# Mutating a nanobody against biotin synthase

The starting design was a 114-residue nanobody (VHH) modelled on a mostly helical surface of biotin synthase from Thermococcaceae. The target sequence may cover only one domain of the protein.

Target: MEIEEYVRLAKPGEIVLVEYSSLSPYPEIFYKIGEERWERLVVTDFLDSGLHVIRWLKFSGKEIPTEKIKRIKVGGSSRWGKIILDMDPYKDPVVLMINFFKALVSTYKEVPGAIAVTLNHEKLLARYDYDPYLLNEVLAVPTTLIGNPLRTAFVFMNYELTEKRYLALFEEIATRVLRVQDDGTVKVLKSINLEEEGLEMKVVK

Starting design: QVQLVESGGGLVQAGGSLRLSCAASGSLTNIFGTGWYRQAPGKQRELVAAILLRIFTYYADSVKGRFTLSRDNAKNTVYLQMNSLKPEDTAVYYCNVLSDDEYWGQGTQVTVSS

Predicted complex (target, then binder):
């Protein structure tokens, strides 16, 4: 089974954790998720994490119509995509999370078959030294929305840069867990369809 | 299906107090947050007070120290205690709940006379 076929198995309401190593070609997974359906993407981009992905793909010869991608920008300074909300992560966190949640729900209602992509929320957690109350707020968003058919979610996390305990919390709530390794191997570590567990695919042929 | 019903509004003299209630009917699960908004004539709706995950609270600067959120889990009801009311607090007050979707009440009028 090819990786582009596998990522399309995720049904509305699912949360797919894409955990990757720093040396992995994980931007290719982002491309496989979005190709031929860029207008369905709603990207939450923490601290300019998406800029690297977009530049990597461009240098690798991929063409990405970034003007079609709705982007919720959380910090950083990059201006790629169609920015629908620009959030300062250092302002009042209650107001921040309320506005964030409202923007997500509103956008998913307006985008048929929305595909939610989160780029690297663990960077924000690390900045606050994994404050348990902030962690609960961050976990509450996917927990509140799991099973909601308005979107299919893909959450990207660098497993080498995330404390194992906190990575495990996100692995627990995910319906599927994909691990992208240095050599471009993608392993299915967890799936709601148990026969898929242990499946290995290649990002690059 | 969820319905939010506000109550407790009315006319009060400046310096007085009112207690707004927001009762949810129907099944509300996985509540992310609850809040109160207000809209004065000719103005945009503004967030007055909110509580996230039952523990993180926000109050607008204009109401800090005068307004207090509280909740009764048994009655599935959120309260806004409004003290030391000013004419500037005159508005329609709306209850808002964020869960699997965004829900609004119909509003309750608060009028503060000088």
């Amino acid at each position: 089974m090819e990786i582009e076929e596998y990522v399309r198995l995720a049904k509305p309401g699912e949360i797919v954790l894409v955990e990757y190593s720093s040396l992995s070609p994980y931007p290719e997974i982002f491309y496989k998720i979005g190709e031929e359906r860029w207008e369905r993407l709603v990207v939450t981009d923490f601290l300019d994490s998406g800029l690297h992905v977009i530049r990597w793909l461009k240098f690798s010869g991929k063409e990405i119509p970034t003007e079609k991608i709705k982007r919720i920008k959380v910090g950083g300074s990059s201006r790629w995509g169609k920015i629908i909300l620009d959030m300062d992560p250092y302002k009042d966190p209650v107001v921040l999370m309320i506005n964030f949640f409202k923007a997500l729900v509103s956008t998913y209602k307006e985008v048929p078959g929305a595909i939610a992509v989160t780029l690297n929320h663990e960077k924000l957690l690390a900045r606050y030294d994994y404050d348990p109350y902030l962690l609960n707020e961050v976990l509450a968003v996917p927990t509140t929305l799991i099973g909601n058919p308005l979107r299919t979610a893909f959450v990207f996390m660098n497993y080498e840069l995330t404390e194992k305990r906190y990575l495990a919390l996100f692995e627990e709530i995910a319906t599927r867990v994909l691990r992208v390794q240095d050599d471009g191997t993608v392993k299915v570590l967890k799936s709601i369809n148990l026969e898929e567990e242990g499946l290995e695919m290649k990002v690059v042929k | 299906q969820v319905q939010l019903v506000e109550s407790g509004g009315g006319l009060v003299q400046a310096g007085g107090s009112l207690r707004l209630s927001c009762a949810a009917s129907g099944s509300l699960t996985n509540i992310f947050g609850t809040g109160w908004y207000r809209q004065a004539p000719g103005k945009q709706r503004e967030l007055v007070a909110a509580i996230l995950l039952r523990i993180f609270t926000y109050y607008a600067d204009s109401v800090k120290g005068r307004f207090t959120l509280s909740r009764d889990n048994a009655k599935n009801t959120v309260y806004l205690q409004m003290n030391s009311l000013k004419p500037e607090d005159t508005a329609v007050y709306y209850c808002n709940v964020l869960s699997d979707d965004e829900y609004w009440g119909q509003g309750t009028q608060v009028t503060v006379s000088s």

Residues are numbered sequentially along each chain, without an antibody numbering scheme. All structures here were computed and all binding outcomes predicted from them, with nothing measured.

The binder lay across two helical stretches of the target, around residues 93–109 and 133–145. Phe32 of CDR1 rested on target Met97, Phe101, Ala140 and Val141. CDR2 spanned both stretches, with Leu52 and Tyr58 near target Val94, and Leu53 and Phe56 near target Glu137. In CDR3, Leu98 lay against target Ile98, Phe101 and Lys102, while Asp101 and Glu102 formed salt bridges with target Lys109 and Lys102, respectively.

Each step mutated the best design so far, called the reference, and was compared with it.

## 1. L53F/S99D/D101R

Given L53F/S99D/D101R, predicted binding dropped sharply. The variant had no reliable pose, so only the old contacts offered clues. Binder Leu53 had lain on target Asn136, Glu137 and Ala140, and binder Ser99 had only grazed the surface. D101R put a positive charge where the aspartate had paired with target Lys109. Repulsion was plausible, but the three effects could not be separated.

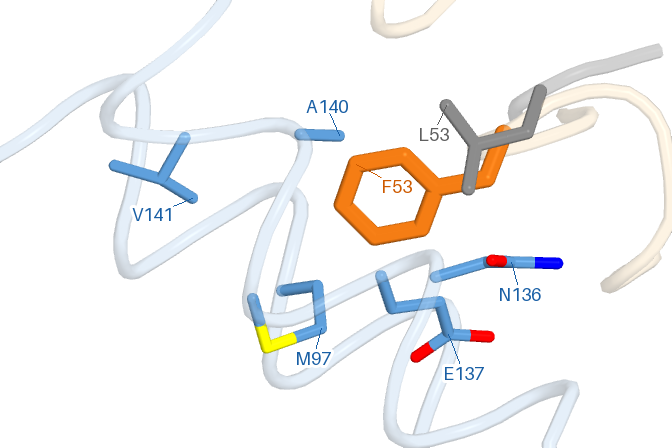
L53F near target Asn136, Glu137 and Ala140, with the variant laid onto the earlier pose; the old side chain is gray, the new one orange and target residues blue. These views use one predicted model apiece and draw its polar contacts as dashes; only those that persist from model to model count as bonds in the text.

## 2. F56Y/Y58R/L98I

F56Y/Y58R/L98I yielded a much looser binder in the prediction. No convincing complex emerged. Binder Phe56 had touched target Tyr133 and Glu137, and binder Tyr58 had covered target Asp92, Val94 and Val95. Arginine may have suited those valines poorly, and L98I also reshaped a hydrophobic contact in CDR3. No single mutation could be blamed.

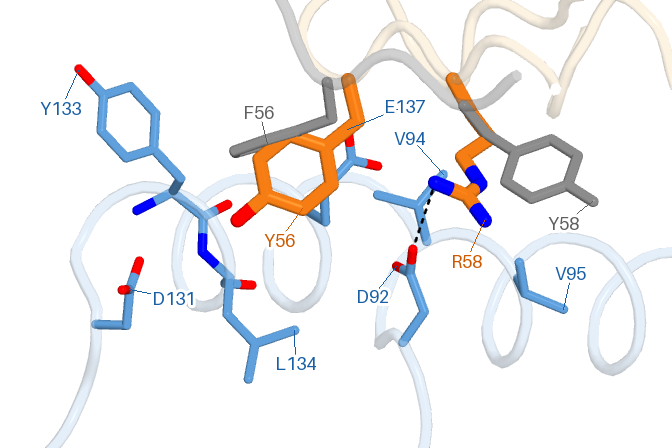
F56Y and Y58R with target Asp92, Val94, Val95, Tyr133 and Glu137.

## 3. Y58I

Swapped into the reference alone, Y58I severely impaired predicted binding. The model no longer placed the binder with confidence. Isoleucine is hydrophobic but shorter than tyrosine and has no flat ring, which suggested that covering target Asp92, Val94 and Val95 depended on the size and shape of this CDR2 side chain.

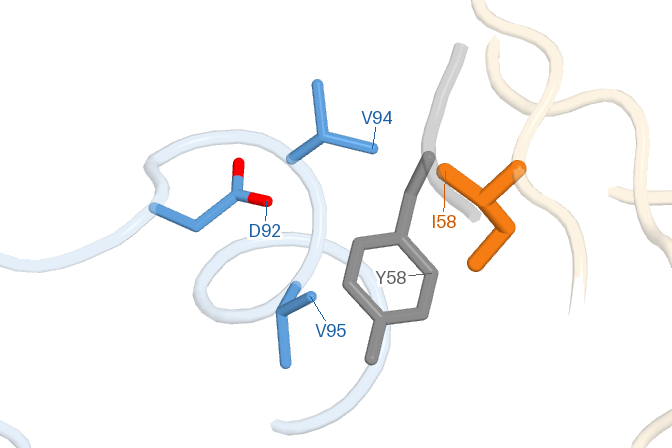
Y58I beside target Asp92, Val94 and Val95.

## 4. S99M

For S99M, the model gave essentially unaltered binding. Like the serine, the CDR3 methionine only brushed target Phe101, Thr144 and Leu145, so its extra bulk apparently found little to fill. Binder Asp101 gained contact with target Val105, while binder Asn30 left target Thr144. The reference was kept.

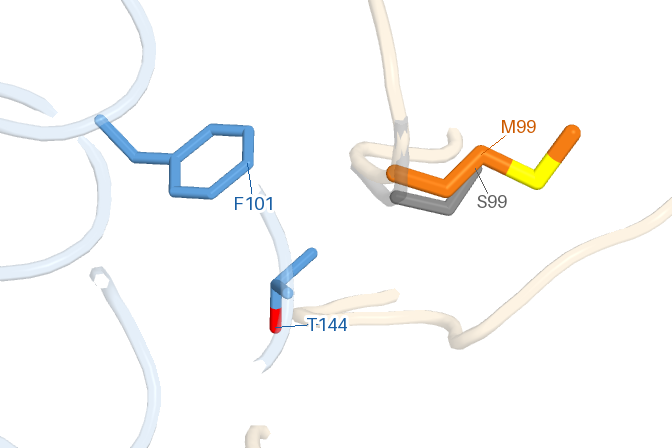
S99M next to target Phe101 and Thr144.

## 5. F56N/Y58V/L98A

The F56N/Y58V/L98A variant was predicted to bind far more weakly than the reference. It lacked a dependable pose. Both CDR2 rings were gone, and alanine offered little in place of the leucine that had lain on target Ile98, Phe101 and Lys102. Given step 3, losing binder Tyr58 might have been enough by itself.

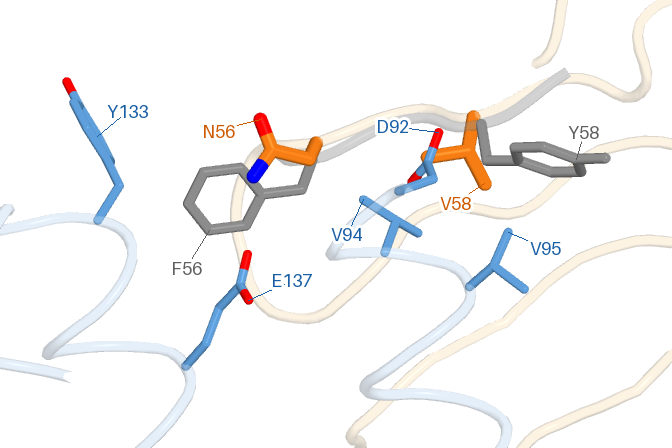
F56N and Y58V near target Val94, Val95, Tyr133 and Glu137, with the variant laid onto the earlier pose.

## 6. F32I/S99A/E102Y

Adding F32I/S99A/E102Y was expected to make binding much weaker. The binder's placement became uncertain. F32I removed the ring from the hydrophobic patch of target Met97, Phe101, Ala140 and Val141, and E102Y removed the charge paired with target Lys102. Either could have mattered. S99A seemed a less likely cause, since the serine had made so little contact.

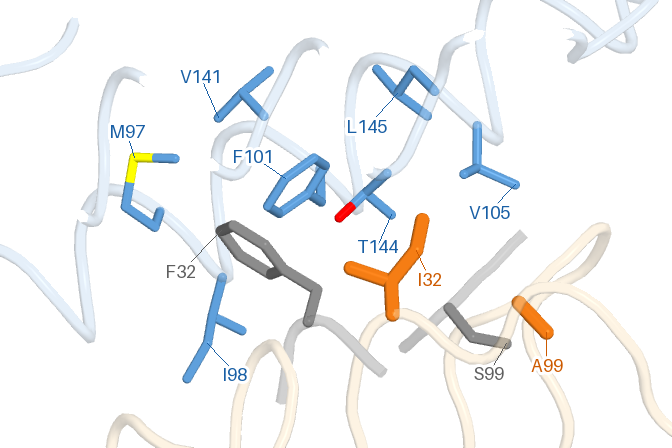
F32I and S99A with target Met97, Phe101, Val141 and Thr144.

## 7. F32E/F56V/E102Q

With F32E/F56V/E102Q, computed binding fell steeply. The model did not settle on a pose. Glutamate at binder position 32 would have faced a nonpolar patch, where burying a charge is costly. The variant also lost the ring beside target Tyr133 and the charge opposite target Lys102, so the cause remained unresolved.

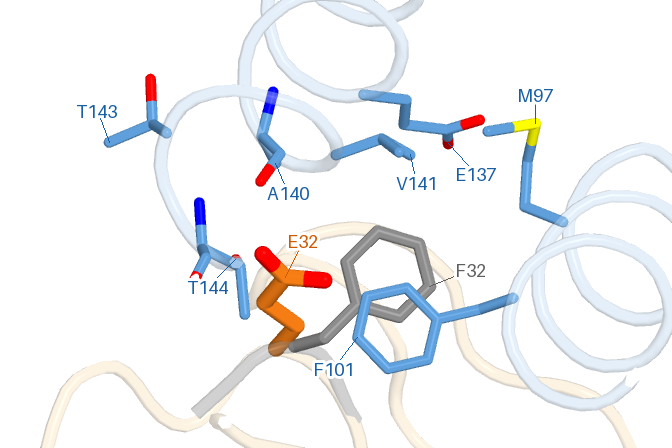
F32E near target Met97, Phe101, Ala140 and Val141, with the variant laid onto the earlier pose.

## 8. L53K/D101E/E102D

L53K/D101E/E102D yielded a binder predicted to be about equivalent to the reference. Binder Lys53 gave up the leucine's contacts with target Asn136 and Glu137, but stayed on Ala140 and hydrogen bonded to Thr144. Both CDR3 acids kept their salt bridges despite changing length. Binder Asn96 replaced framework Tyr37 as a hydrogen-bond partner of target Lys102, while binder Leu98 and Asp100 lost contacts with target Ile98 and Asn148, respectively. The variant was not carried forward.

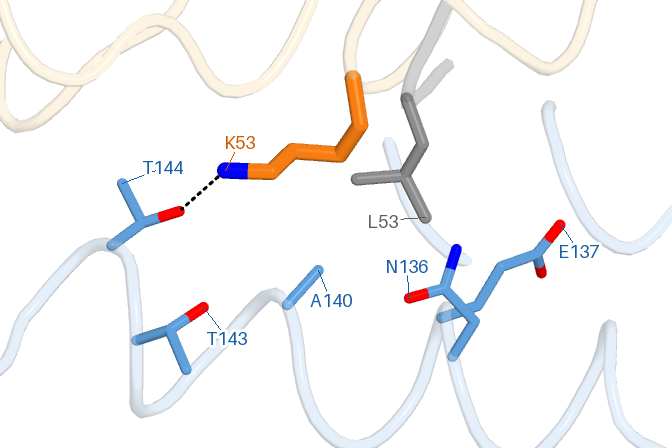
L53K among target Asn136, Glu137, Ala140 and Thr144.

## 9. E102D

On its own, E102D did not appreciably alter predicted binding. The shorter acid still reached target Lys102, whose hydrogen bond again passed from binder Tyr37 to Asn96. Binder Leu53 slipped off target Asn136, and binder Asp100 lost its backbone bond to target Asn148. The flexible lysine seemed to accept either acid, and the starting design remained the reference.

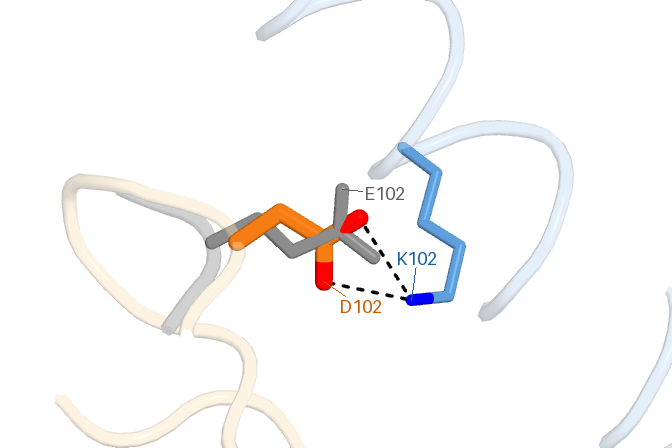
E102D beside target Lys102.

## 10. F32Y/L53R/E102R

The model output for F32Y/L53R/E102R was greatly impaired binding. No trustworthy pose was found. F32Y added a hydroxyl at the nonpolar patch, L53R placed a large charged group near target Ala140, and E102R set a positive charge against target Lys102. The hydroxyl and the charge reversal were both plausible liabilities, though neither was tested alone.

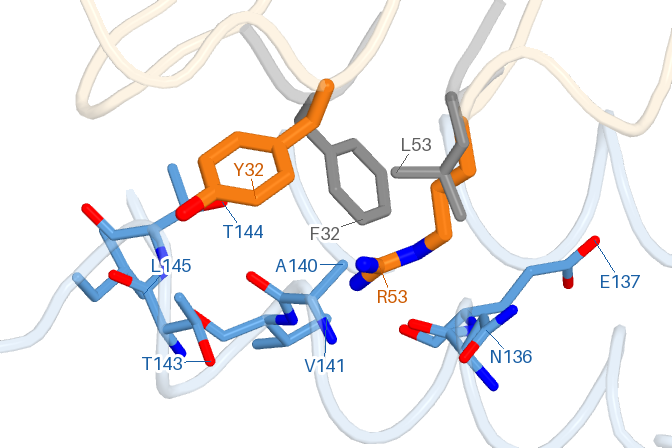
F32Y and L53R near target Glu137, Ala140, Val141 and Thr144, with the variant laid onto the earlier pose.

## 11. G33A/L53K/E102D

Predicted binding of the G33A/L53K/E102D variant was stronger than that of the reference. In CDR1, Gly33 had made no lasting contact, whereas the alanine's methyl group met target Ile98. Binder Lys53 and Asp102 made the same contacts as in step 8, where they had accompanied no net change. That pointed to the small added hydrophobic contact, although G33A was never isolated. This variant became the reference.

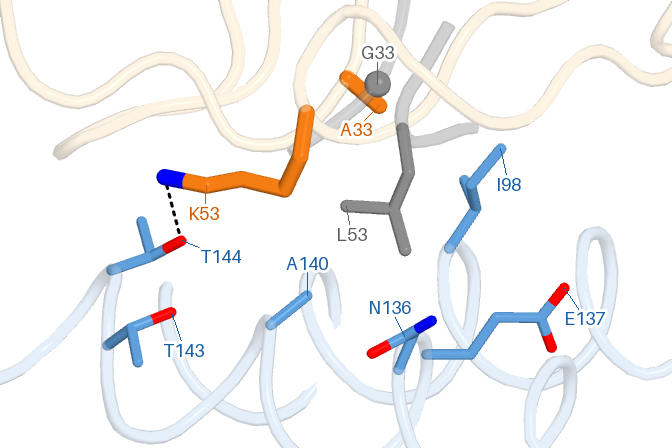
L53K and G33A with target Ile98, Ala140 and Thr144.

## 12. F56Y/D101E/D102N

Adding F56Y/D101E/D102N was expected to make little difference to binding. Binder Tyr56 kept the phenylalanine's contacts and added a hydrogen bond to target Asn136, while binder Glu101 still paired with target Lys109. The neutral Asn102 lost the salt bridge to target Lys102. Elsewhere, binder Tyr37 took over from Asn96 at that lysine, and binder Asp100 bonded to target Lys109 and Asn148. Gains and losses may have cancelled, and the reference stood.

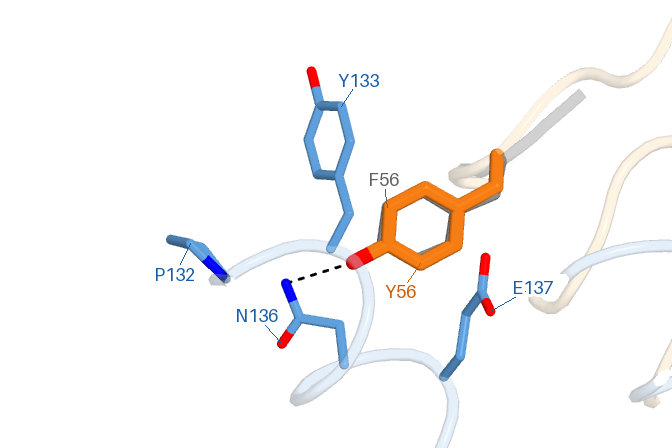
F56Y near target Tyr133, Asn136 and Glu137.

## 13. R54Y

Given R54Y, predicted binding rose. The CDR2 arginine had held no stable contact, whereas the tyrosine lay against target Asn136 and Glu137. The backbone of binder residues 53, 54 and 55 formed new hydrogen bonds to Glu137, and binder Ile55 reached target Tyr133. The ring probably helped seat the loop around the glutamate, outweighing the contacts that binder Phe32 and Lys53 lost with target Thr144, and binder Phe56 with target Asn136. R54Y was carried forward.

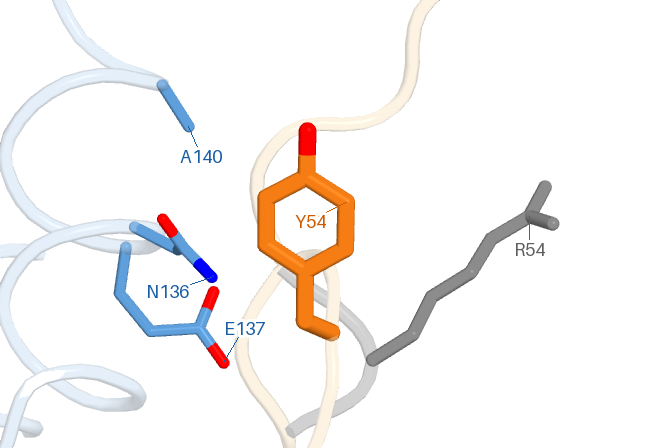
R54Y with target Asn136, Glu137 and Ala140, with the old binder laid onto the new pose.

## 14. D100Q

D100Q yielded a binder modelled as roughly equal to the reference. The CDR3 aspartate had only skimmed target Val105 and Asn148. The longer glutamine rested on Asn148 and hydrogen bonded to the backbone of target Thr144, and binder Asn30 and Phe32 also gained contacts nearby. These additions did not explain the flat result, and the mutation was not kept.

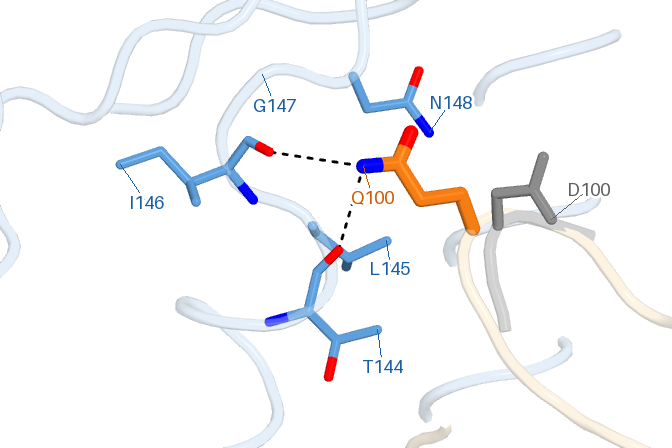
D100Q beside target Thr144 and Asn148.

## 15. S99T/D101Q/D102F

Swapped into the reference, S99T/D101Q/D102F left predicted binding about where it was. Binder Thr99 remained marginal, and both CDR3 salt bridges disappeared. Binder Phe102 instead lay on target Lys102 and Val105, while binder Tyr37 and Asp100 gained hydrogen bonds as in step 12. The salt bridges thus appeared replaceable, at least in this design. The reference did not change.

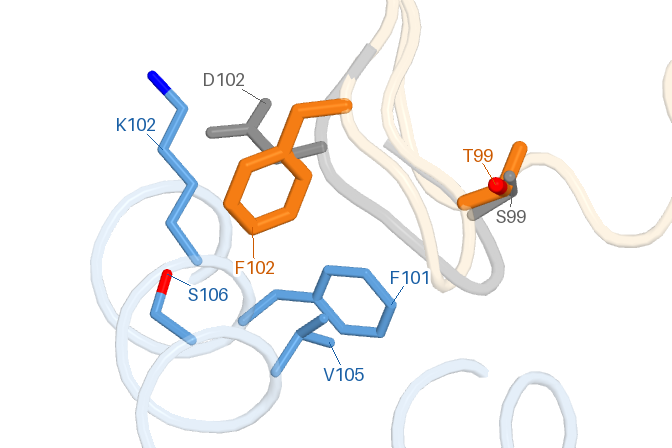
D102F and S99T with target Phe101, Lys102 and Val105.

## 16. N30Y/A50L/K53N

For N30Y/A50L/K53N, the model gave impaired binding. Binder Tyr30 reached beyond target Thr144 to Gly147, Asn148 and Pro149, and binder Leu50 pressed on target Ile98. Binder Asn53 traded the backbone bond to target Glu137 for hydrogen bonds to Ala140, Thr143 and Thr144. However, the pose shifted, taking binder Ala33 off target Ile98 and binder Leu52 off target Val94 and Met97. The new contacts probably failed to repay that loss of central packing, and the variant was dropped.

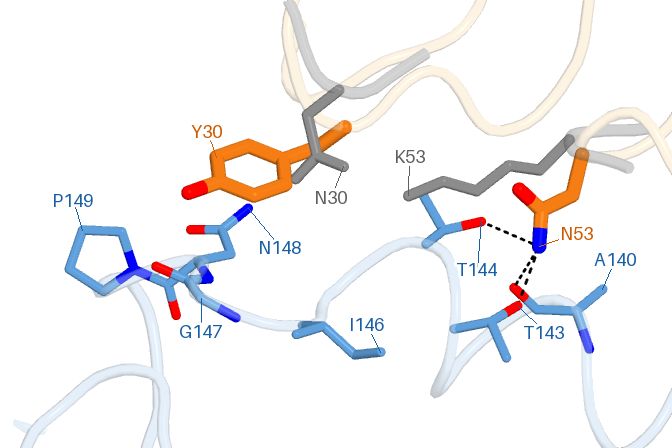
N30Y and K53N near target Ala140, Thr143, Thr144 and Asn148, with the old binder laid onto the new pose.

## 17. N30S/I55G/F56M

The N30S/I55G/F56M variant was predicted to bind more strongly than the reference. Binder Ser30 still touched target Thr144, without the asparagine's hydrogen bond. Binder Gly55 lost contact with target Tyr133 but kept its backbone bond to Glu137. Binder Met56 matched the phenylalanine's contacts with target Val94, Tyr133, Leu134 and Glu137, and binder Tyr54 gained target Ala140. A more pliable CDR2 may have fitted better, but the contacts explained little and no mutation was isolated. This variant became the reference.

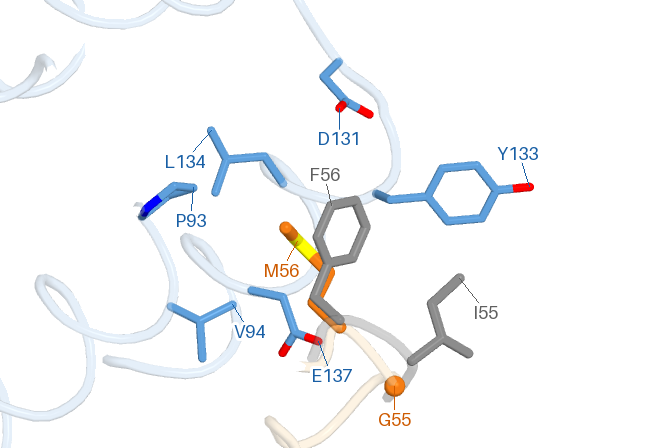
F56M and I55G with target Val94, Tyr133, Leu134 and Glu137.

## The final design

The best design overall came from step 17 and carried N30S/G33A/L53K/R54Y/I55G/F56M/E102D. It had a confidently modelled interface and was predicted to bind far better than the starting design.

Final design: QVQLVESGGGLVQAGGSLRLSCAASGSLTSIFATGWYRQAPGKQRELVAAILKYGMTYYADSVKGRFTLSRDNAKNTVYLQMNSLKPEDTAVYYCNVLSDDDYWGQGTQVTVSS

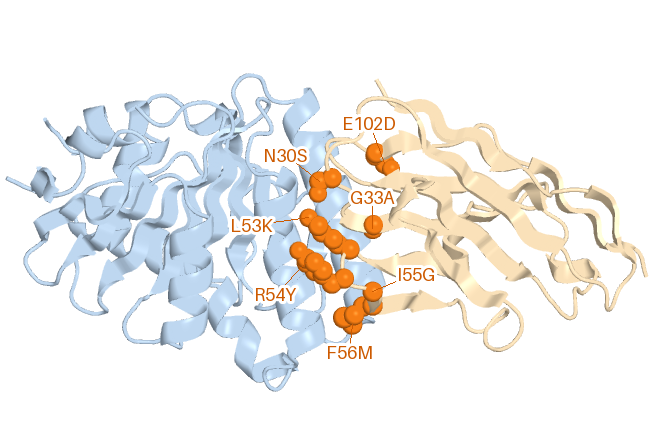
The whole final complex, with the target pale blue, the binder pale orange and side chains that differ from the start as orange spheres.

## What the target wants from a binder

The predictions favored close cover of the target's hydrophobic patch from Val94 to Phe101 and across to Ala140 and Val141. Binder Tyr58 had the clearest support, since replacing it with isoleucine alone was enough to lose the pose. Binder Phe32 and Leu98 also looked worth keeping, although they were only changed alongside other residues. Binder Ala33 and Leu52 completed the cover with aliphatic side chains.

Around target Glu137, the predictions favored a CDR2 that offered backbone hydrogen bonds from residues 53–56, with tyrosine at 54. Binder position 56 accepted phenylalanine, tyrosine or methionine, and the best design had glycine at 55.

The CDR3 edge was more permissive. Acids at binder positions 101 and 102 suited target Lys109 and Lys102, but some neutral replacements were tolerated, and the changes tried at 99 and 100 brought no predicted gain.

The predictions argued against losing the ring at binder position 58 and against adding contacts at the expense of central packing. Replacing binder Phe32 or putting arginine opposite the target's lysines also seemed best avoided, though that evidence came only from combined mutations.